Biochemist: The target is the putative ABC transporter glucose-binding protein TsgA13 from Haloferax volcanii.

Target sequence: TGGDTGDTDDTEASETTASEGTTSGTTTGDVETTDGGGPSEGETVNAAWVYISEIGDLGWSWAHDQARQAVDEQYDWLETEYTEAVAPSDSERVFEQYAQGDVDVIFGTTFGYQDPMYAVAEDYPDTVFEHATGYRTRENMGRYMGRIYEPRYLAGQATGMVTENNTIGYVAAFPIPEVVRSINAMALGARSVNPEATFKVRWVNAWFDPPTAREAANALIDEGCDVIAQEQDSPAAVRAASDAGVWTSGYNAPMGQFGGENYLISPIWDWTEFYGPTLESLHEGSWEADAFWGGMETGVPMLDEWGPNVSQEVKDQVAATEEQILNDELDVWAGSAFEGESDEFLFQEMSSFVEGVEGEVPS

Starting nanobody: EVQLVESGGGLVQPGGSLRLSCAASGFTFRSYRMYWVRQAPGKGLEWVSEISTGGSLTKYPDSVKGRFTISRDNAKNTLYLQMNSLRPEDTAVYYCARGSTYYQWGSGYFDYRGQGTLVTVSS

Folding the sequences together gives this model.
Amino acid sequence: TGGDTGDTDDTEASETTASEGTTSGTTTGDVETTDGGGPSEGETVNAAWVYISEIGDLGWSWAHDQARQAVDEQYDWLETEYTEAVAPSDSERVFEQYAQGDVDVIFGTTFGYQDPMYAVAEDYPDTVFEHATGYRTRENMGRYMGRIYEPRYLAGQATGMVTENNTIGYVAAFPIPEVVRSINAMALGARSVNPEATFKVRWVNAWFDPPTAREAANALIDEGCDVIAQEQDSPAAVRAASDAGVWTSGYNAPMGQFGGENYLISPIWDWTEFYGPTLESLHEGSWEADAFWGGMETGVPMLDEWGPNVSQEVKDQVAATEEQILNDELDVWAGSAFEGESDEFLFQEMSSFVEGVEGEVPS
Amino acid sequence: EVQLVESGGGLVQPGGSLRLSCAASGFTFRSYRMYWVRQAPGKGLEWVSEISTGGSLTKYPDSVKGRFTISRDNAKNTLYLQMNSLRPEDTAVYYCARGSTYYQWGSGYFDYRGQGTLVTVSS
């Protein structure tokens, strides 16, 4: 698709020949202008990341920044920069500042950046934008996310096998499709091996709030949950479970050091498997806006390493199921209310719990 | 039980090529970064290459960059090292080694290695 560019109106070439068409642009030897903006083939790529939180948090922003560091080291033609702890209300200014400079691609890494990035992308059509977790695109703005519900299902099986109380606690962020999808997948996984397993959910209503996440975990333990899972941008719930001697599954980053002897395993991210190919496509001049929705087959959503006290029986069960997911032999949603739903629905519309999750999703 | 079994070593003339393979078992291969490391006679271990879990990123020291290529086939649980333009100083026992998600890309840390395969580059 590298030959299918959207640049059919090149009247700008005649109007810019005084400065551009006669000097620099023609020396690159490219066949076509870039689709959706970005640098000409073979030139340096300047990339910027915008993070909701600090990169040292061992959470979502940390995972993205590990990948930024890796690609920065990998590619001699790549220069990277980042701005951390950018609230959504401040993000439009940050995106605009980068777009006004010599940044070729801007990665906005949180859901709340959607409308700010969408607005800036319209005003800066020569800059490429990529939005993690979003659902809007432009010719110069792609979106990306991984099917974390696949490793959530697998971690769910582990929770279902180790629980003795049949009650698993989930410390959740916000009642949006992304989080509901993760809760449902974990419950389906647990119940695939333990039909009596039930889930109790507590909503922190923040991605990062370690004190509140810890309190939620402790409350769930007090209610009888003997396994704690979480969807937070910190290890606080995992630490709370470990302190209480309760099995635990984290999120985002490997968390064995925080879960200690009670650690199960965590769904985590390896964003290098997205950023590497994406930045290469920008360098080659073949980038196109897309809606990346990659599963475990891409390596982006994955599981980390098993905790020290997890039995071989649990490991064997999860490995067998993982192989089925990788071979397209298992639909995570099979037998549930969401069986047969499109990827778009799963991404944008899921707003109710599956059987075994207590209560209702708040509106 | 974690097992890493290297093969493909042998005697080759300077300028020649070899392809090493490493068969992995006893763990979820796709979840781990992998390394090739080597040990020349009388020397310590030297890292030779690192590859990310999905294979999108690779890293090499200057001594082998441009001549060696690491790759992996996650469906076959196999790691490879293609070695071109071999030199006498590449003579070493080459080991396949398993990294960890707990360490930063490029850290050099690994927790298991195989028994190795000998590569001898000699005229």

Structural biologist: All the structures and outcomes here are computed predictions, with no experimental measurement behind them.

Biochemist: What does T101P/Y109T do to the binder?

Structural biologist: Both sit in CDR3, where the backbone of T101 hydrogen-bonds to target E305 and Y109 has no lasting contact. The candidate scores below the starting design. No reliable bound arrangement emerges, so contacts cannot explain why. Proline may constrain the loop awkwardly, but the two edits cannot be separated.

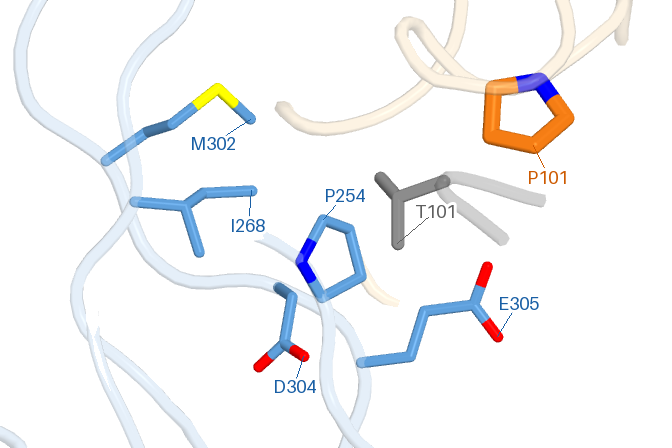
T101P is shown near target D304 and E305, with the old side chain gray, the new one orange and target residues blue. In every panel, a dashed line is a polar contact in that particular model; the text counts only contacts that most of the models share.

Biochemist: And T28I/P61A, again on the starting design?

Structural biologist: T28, in CDR1, just grazes target E322, while framework P61 has no target partner. This pair is expected to enhance affinity greatly and becomes the current lead. The binder shifts, and I28 rests against target E305 and W306, its backbone hydrogen-bonding to E305. Binder Y32 gains a hydrogen bond to E305 as S100 and T101 lose theirs, and Y102 reaches target W62 and Q257. Isoleucine's larger nonpolar surface plausibly suits the tryptophan, though P61A may contribute.

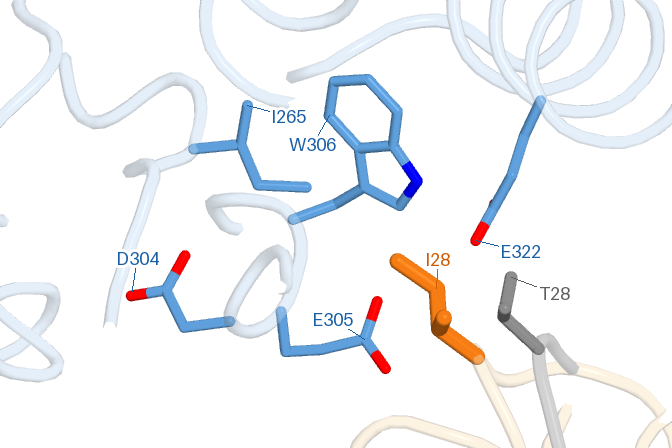
T28I is shown with target I265, E305, W306 and E322.

Biochemist: What about S56Y?

Structural biologist: S56, in CDR2, hydrogen-bonds to target E273 through both backbone and side chain, and nestles against target P277. Tyrosine scores far below the current lead. The binder has no convincing placement, so I can only infer that the ring is too bulky for this snug polar site.

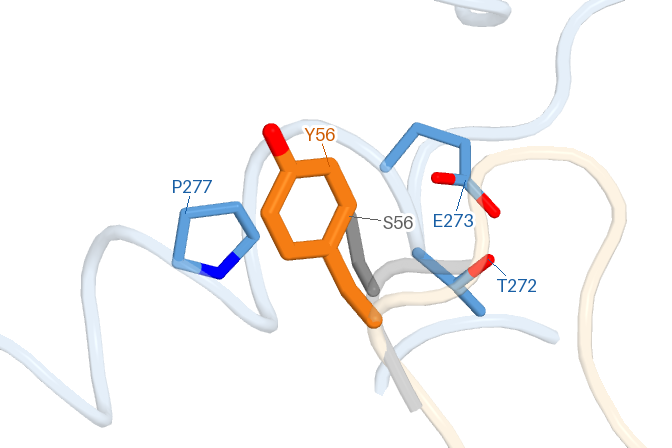
S56Y is shown with target T272, E273 and P277.

Biochemist: How does I28T/K65E/Y109E fare?

Structural biologist: I28 lies against target E305 and W306, whereas framework K65 and CDR3 Y109 make no steady contact. The combination is expected to reduce affinity. None of the new residues engages the target, and as the binder moves, its L57 loses packing against target V71 and Q74. Giving up the isoleucine contacts is a likely cost, though three things change together.

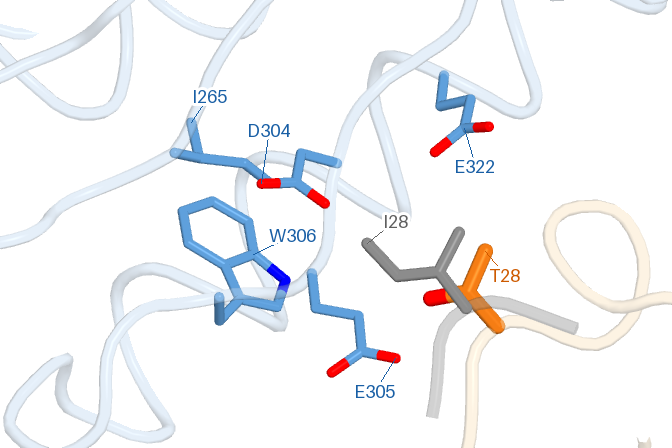
I28T is shown with target I265, E305, W306 and E322.

Biochemist: What happens with Y102W alone?

Structural biologist: In the current lead, this CDR3 tyrosine leans on target W62 and hydrogen-bonds to Q257. Tryptophan is expected to help, and the edit is carried forward. It packs against target W62, P254, Q257 and F258. Its broader ring probably covers enough of this largely nonpolar patch to outweigh the lost hydrogen bond.

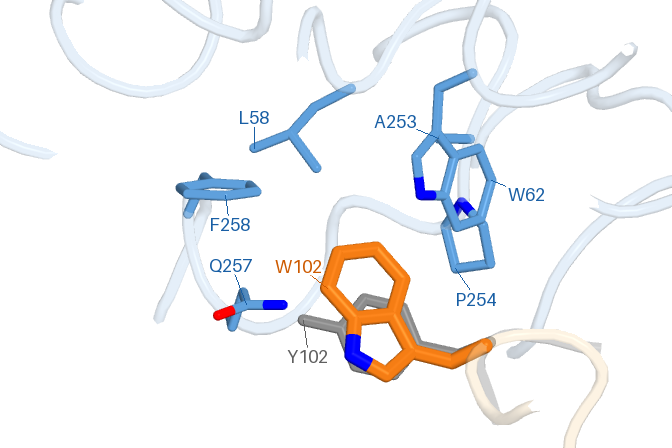
Y102W is shown among target W62, P254, Q257 and F258.

Biochemist: And K65E/R98K?

Structural biologist: K65 has no target partner, and R98, at the base of CDR3, only brushes target E305. Together these edits are expected to hurt badly. Neither new residue holds a contact, and the binder shifts: its R30 reaches target M296, while W102 leaves target W62 and P254. Arginine might help position the loop in this sequence, but neither edit is isolated.

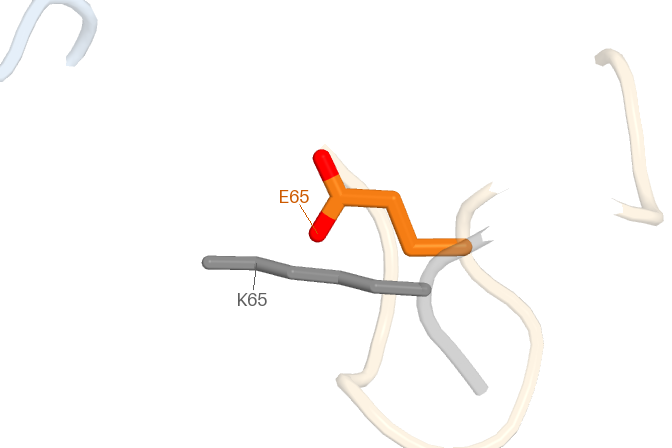
K65E is shown, with no target residue near enough to draw.

Biochemist: What does S100K do?

Structural biologist: S100, in CDR3, has no persistent target contact in the current lead. The candidate scores below that lead. K100 forms a salt bridge with target E305, but binder D111 ends up near that same negative charge. Binder I28 also loses its hold on E305, and R30 its salt bridge with target E322. The new charge pair apparently costs more than it brings.

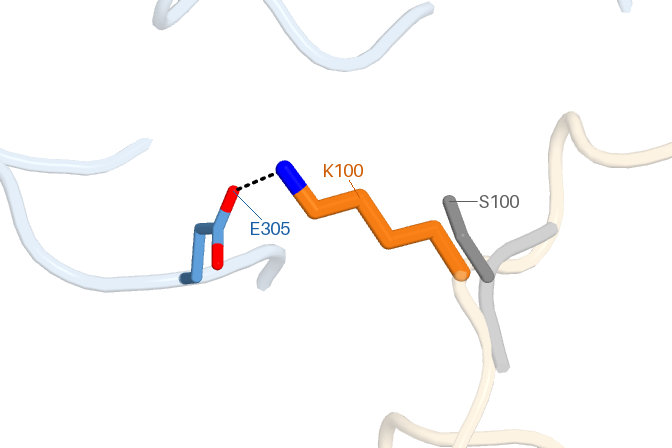
S100K is shown with target E305.

Biochemist: How about R98K/Q104N?

Structural biologist: R98 lightly touches target E305, and Q104, also in CDR3, hydrogen-bonds to target Q69. A large reduction in affinity is expected. The shorter N104 merely skims target Q66, and K98 has no partner. The binder repositions, with its framework W47 meeting target T1 and its I28 leaving target E305 and W306. That lost CDR1 anchoring may account for much of the drop.

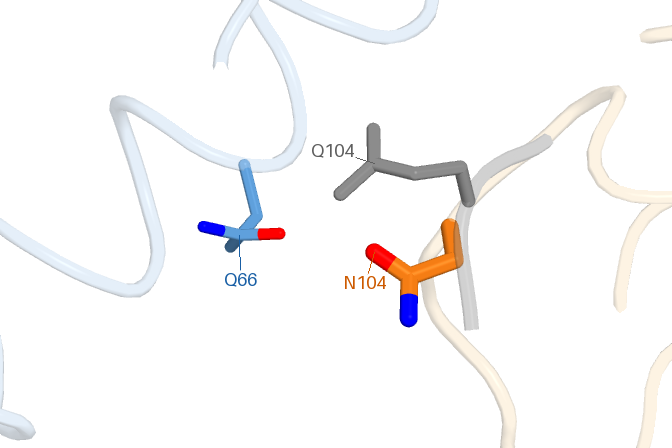
Q104N is shown near target Q66, with the old binder laid onto the new pose.

Biochemist: What comes of R98K/S100K/Y109D?

Structural biologist: Of these CDR3 residues, only R98 reaches the target, glancing off E305. This candidate scores above the current lead and replaces it. None of the new side chains makes a steady contact, but the binder resettles: W102 trades target P254 and Q257 for Q66, D270 and M302. S100K scores lower alone, and R98K appears in two much poorer candidates, so context seems to matter. D109 might balance the added positive charge and alter the loop, though the contacts do not establish that.

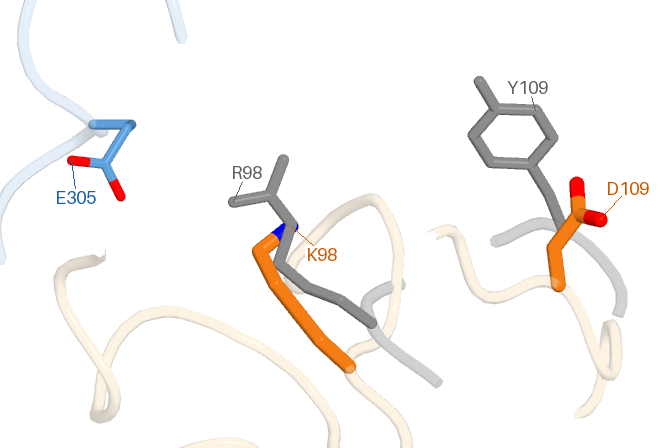
Y109D and R98K are shown with target E305.

Biochemist: From there, what does K65E/D109T do?

Structural biologist: Neither K65 nor D109 engages the target. Predicted affinity is essentially unchanged, so the current lead stays. The binder shifts and T109 just grazes target T11. Aspartate therefore seems dispensable at position 109, at least alongside E65.

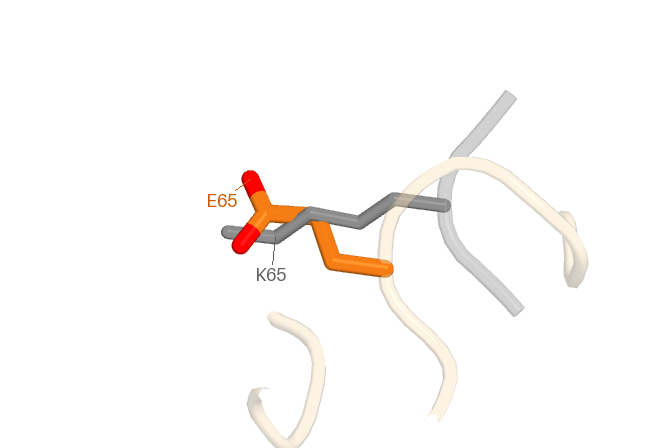
K65E is shown, with the target too distant to draw.

Biochemist: And K65E/K100Y/Y112S?

Structural biologist: Framework K65 and CDR3 residues K100 and Y112 all lack stable target contacts. These edits are expected to hurt. Their replacements make no such contacts either, so the interface offers no explanation. An effect on loop shape is possible.

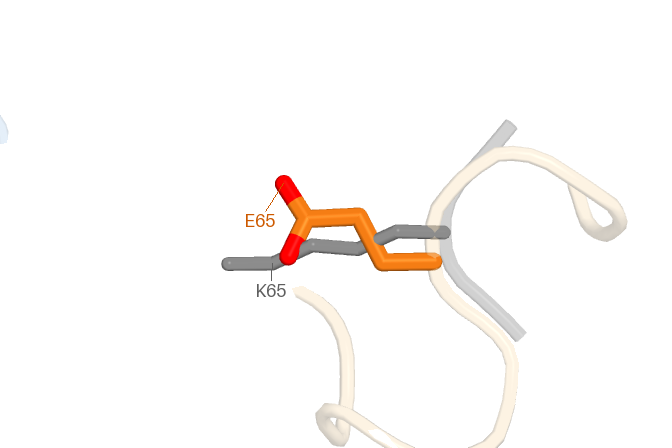
K65E is shown without any nearby target residue.

Biochemist: What about K65E/T101V/Y112S?

Structural biologist: In the current lead, T101 has no regular target partner, and neither do the other two. The candidate scores far below the lead. The new residues gain no contacts, while binder I28 loses its backbone hydrogen bond to target E305. That suggests an indirect disturbance, though it hardly explains so large a drop.

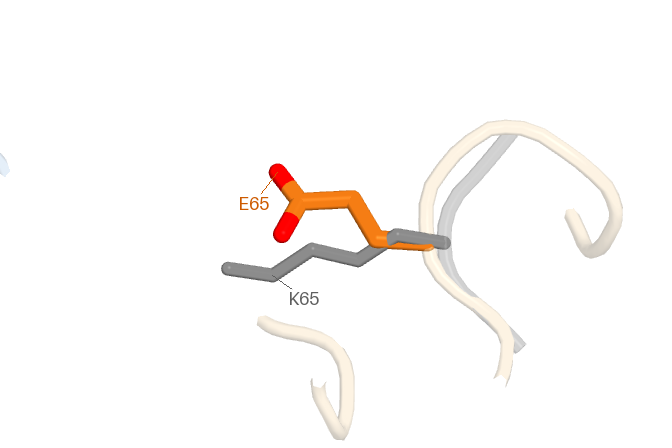
K65E is shown in close-up, with no target residue in range.

Biochemist: How does I28T/K65E/D109T compare?

Structural biologist: Only I28 contacts the target, at E305 and W306. This set is expected to reduce affinity sharply. The binder moves, leaving T28 faintly touching target E322. Since K65E/D109T by itself makes little difference, the comparison points to I28T, probably because the smaller, more polar threonine cannot sustain the same packing.

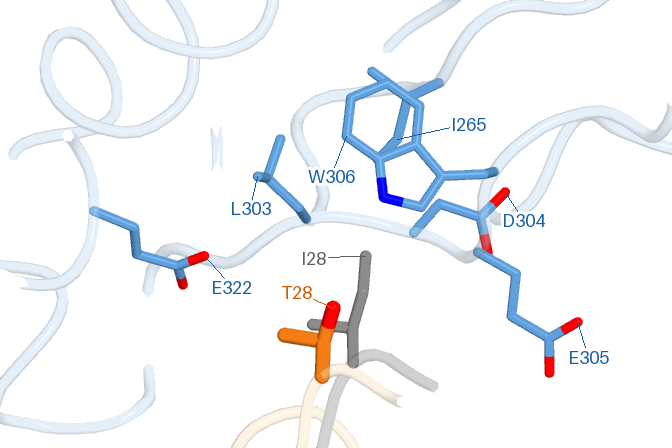
I28T is shown with target L303, E305, W306 and E322.

Biochemist: And K65E/G99S/Y112S?

Structural biologist: G99, in CDR3, has no lasting target contact, like K65 and Y112. The candidate scores about level with the current lead, which is retained. The replacements also stay unengaged. Tolerance of K65E/Y112S here casts suspicion on K100Y and T101V in the earlier combinations, although G99S could be compensating.

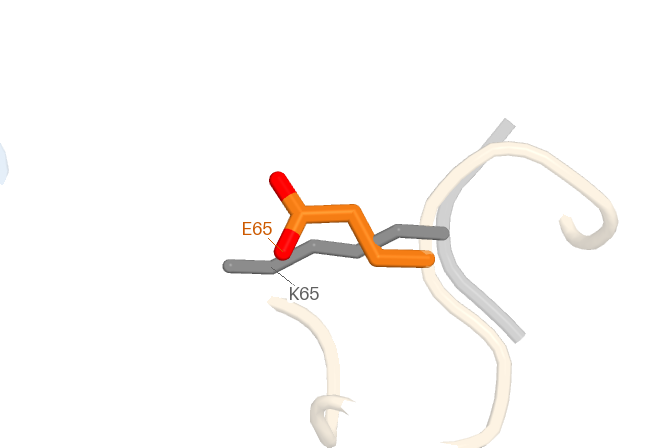
K65E is shown, with no target residue close enough to include.

Biochemist: Which design is best overall?

Structural biologist: The one carrying T28I/P61A/R98K/S100K/Y102W/Y109D. It scores far above the start, and its interface is predicted with confidence.

Final sequence: EVQLVESGGGLVQPGGSLRLSCAASGFIFRSYRMYWVRQAPGKGLEWVSEISTGGSLTKYADSVKGRFTISRDNAKNTLYLQMNSLRPEDTAVYYCAKGKTWYQWGSGDFDYRGQGTLVTVSS

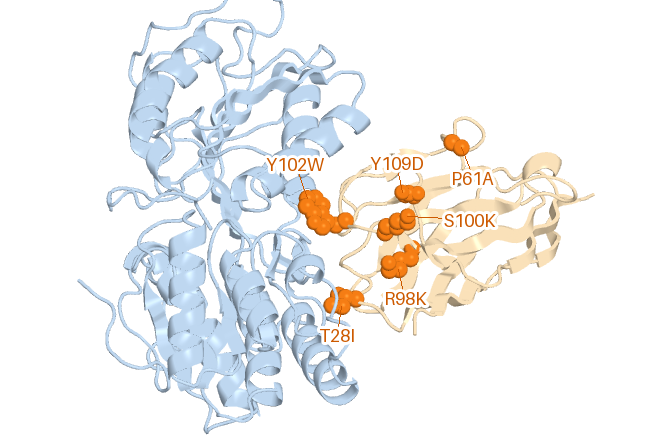
The whole final complex is shown with the target pale blue, the binder pale orange and side chains that differ from the start as orange spheres.

Biochemist: So what does this target want from a binder?

Structural biologist: In CDR1, the predictions favor a nonpolar isoleucine at position 28 against target E305 and W306, accompanied by Y32 hydrogen-bonding to target E305 and a positive R30 pairing with target E322. In CDR2, they favor small residues around target E273, where binder S52, T53, G54 and S56 supply hydrogen bonds. Nearby, binder L57 packs against target A70, Q74 and Y75, and K59 pairs with target E73.

In CDR3, they favor broad aromatic rings, particularly tryptophan at 102 beside target W62 and M302. Binder Y103 and W105 extend that packing along the target helix from W62 to Q74, though, like most of these contact residues, they are never varied.

The predictions argue against a bulky ring at binder position 56, threonine at 28, and a new salt bridge that comes at the expense of the CDR1 contacts. They also favor judging CDR3 edits in combination, since residues that never settle on the target may still steer the ones that do.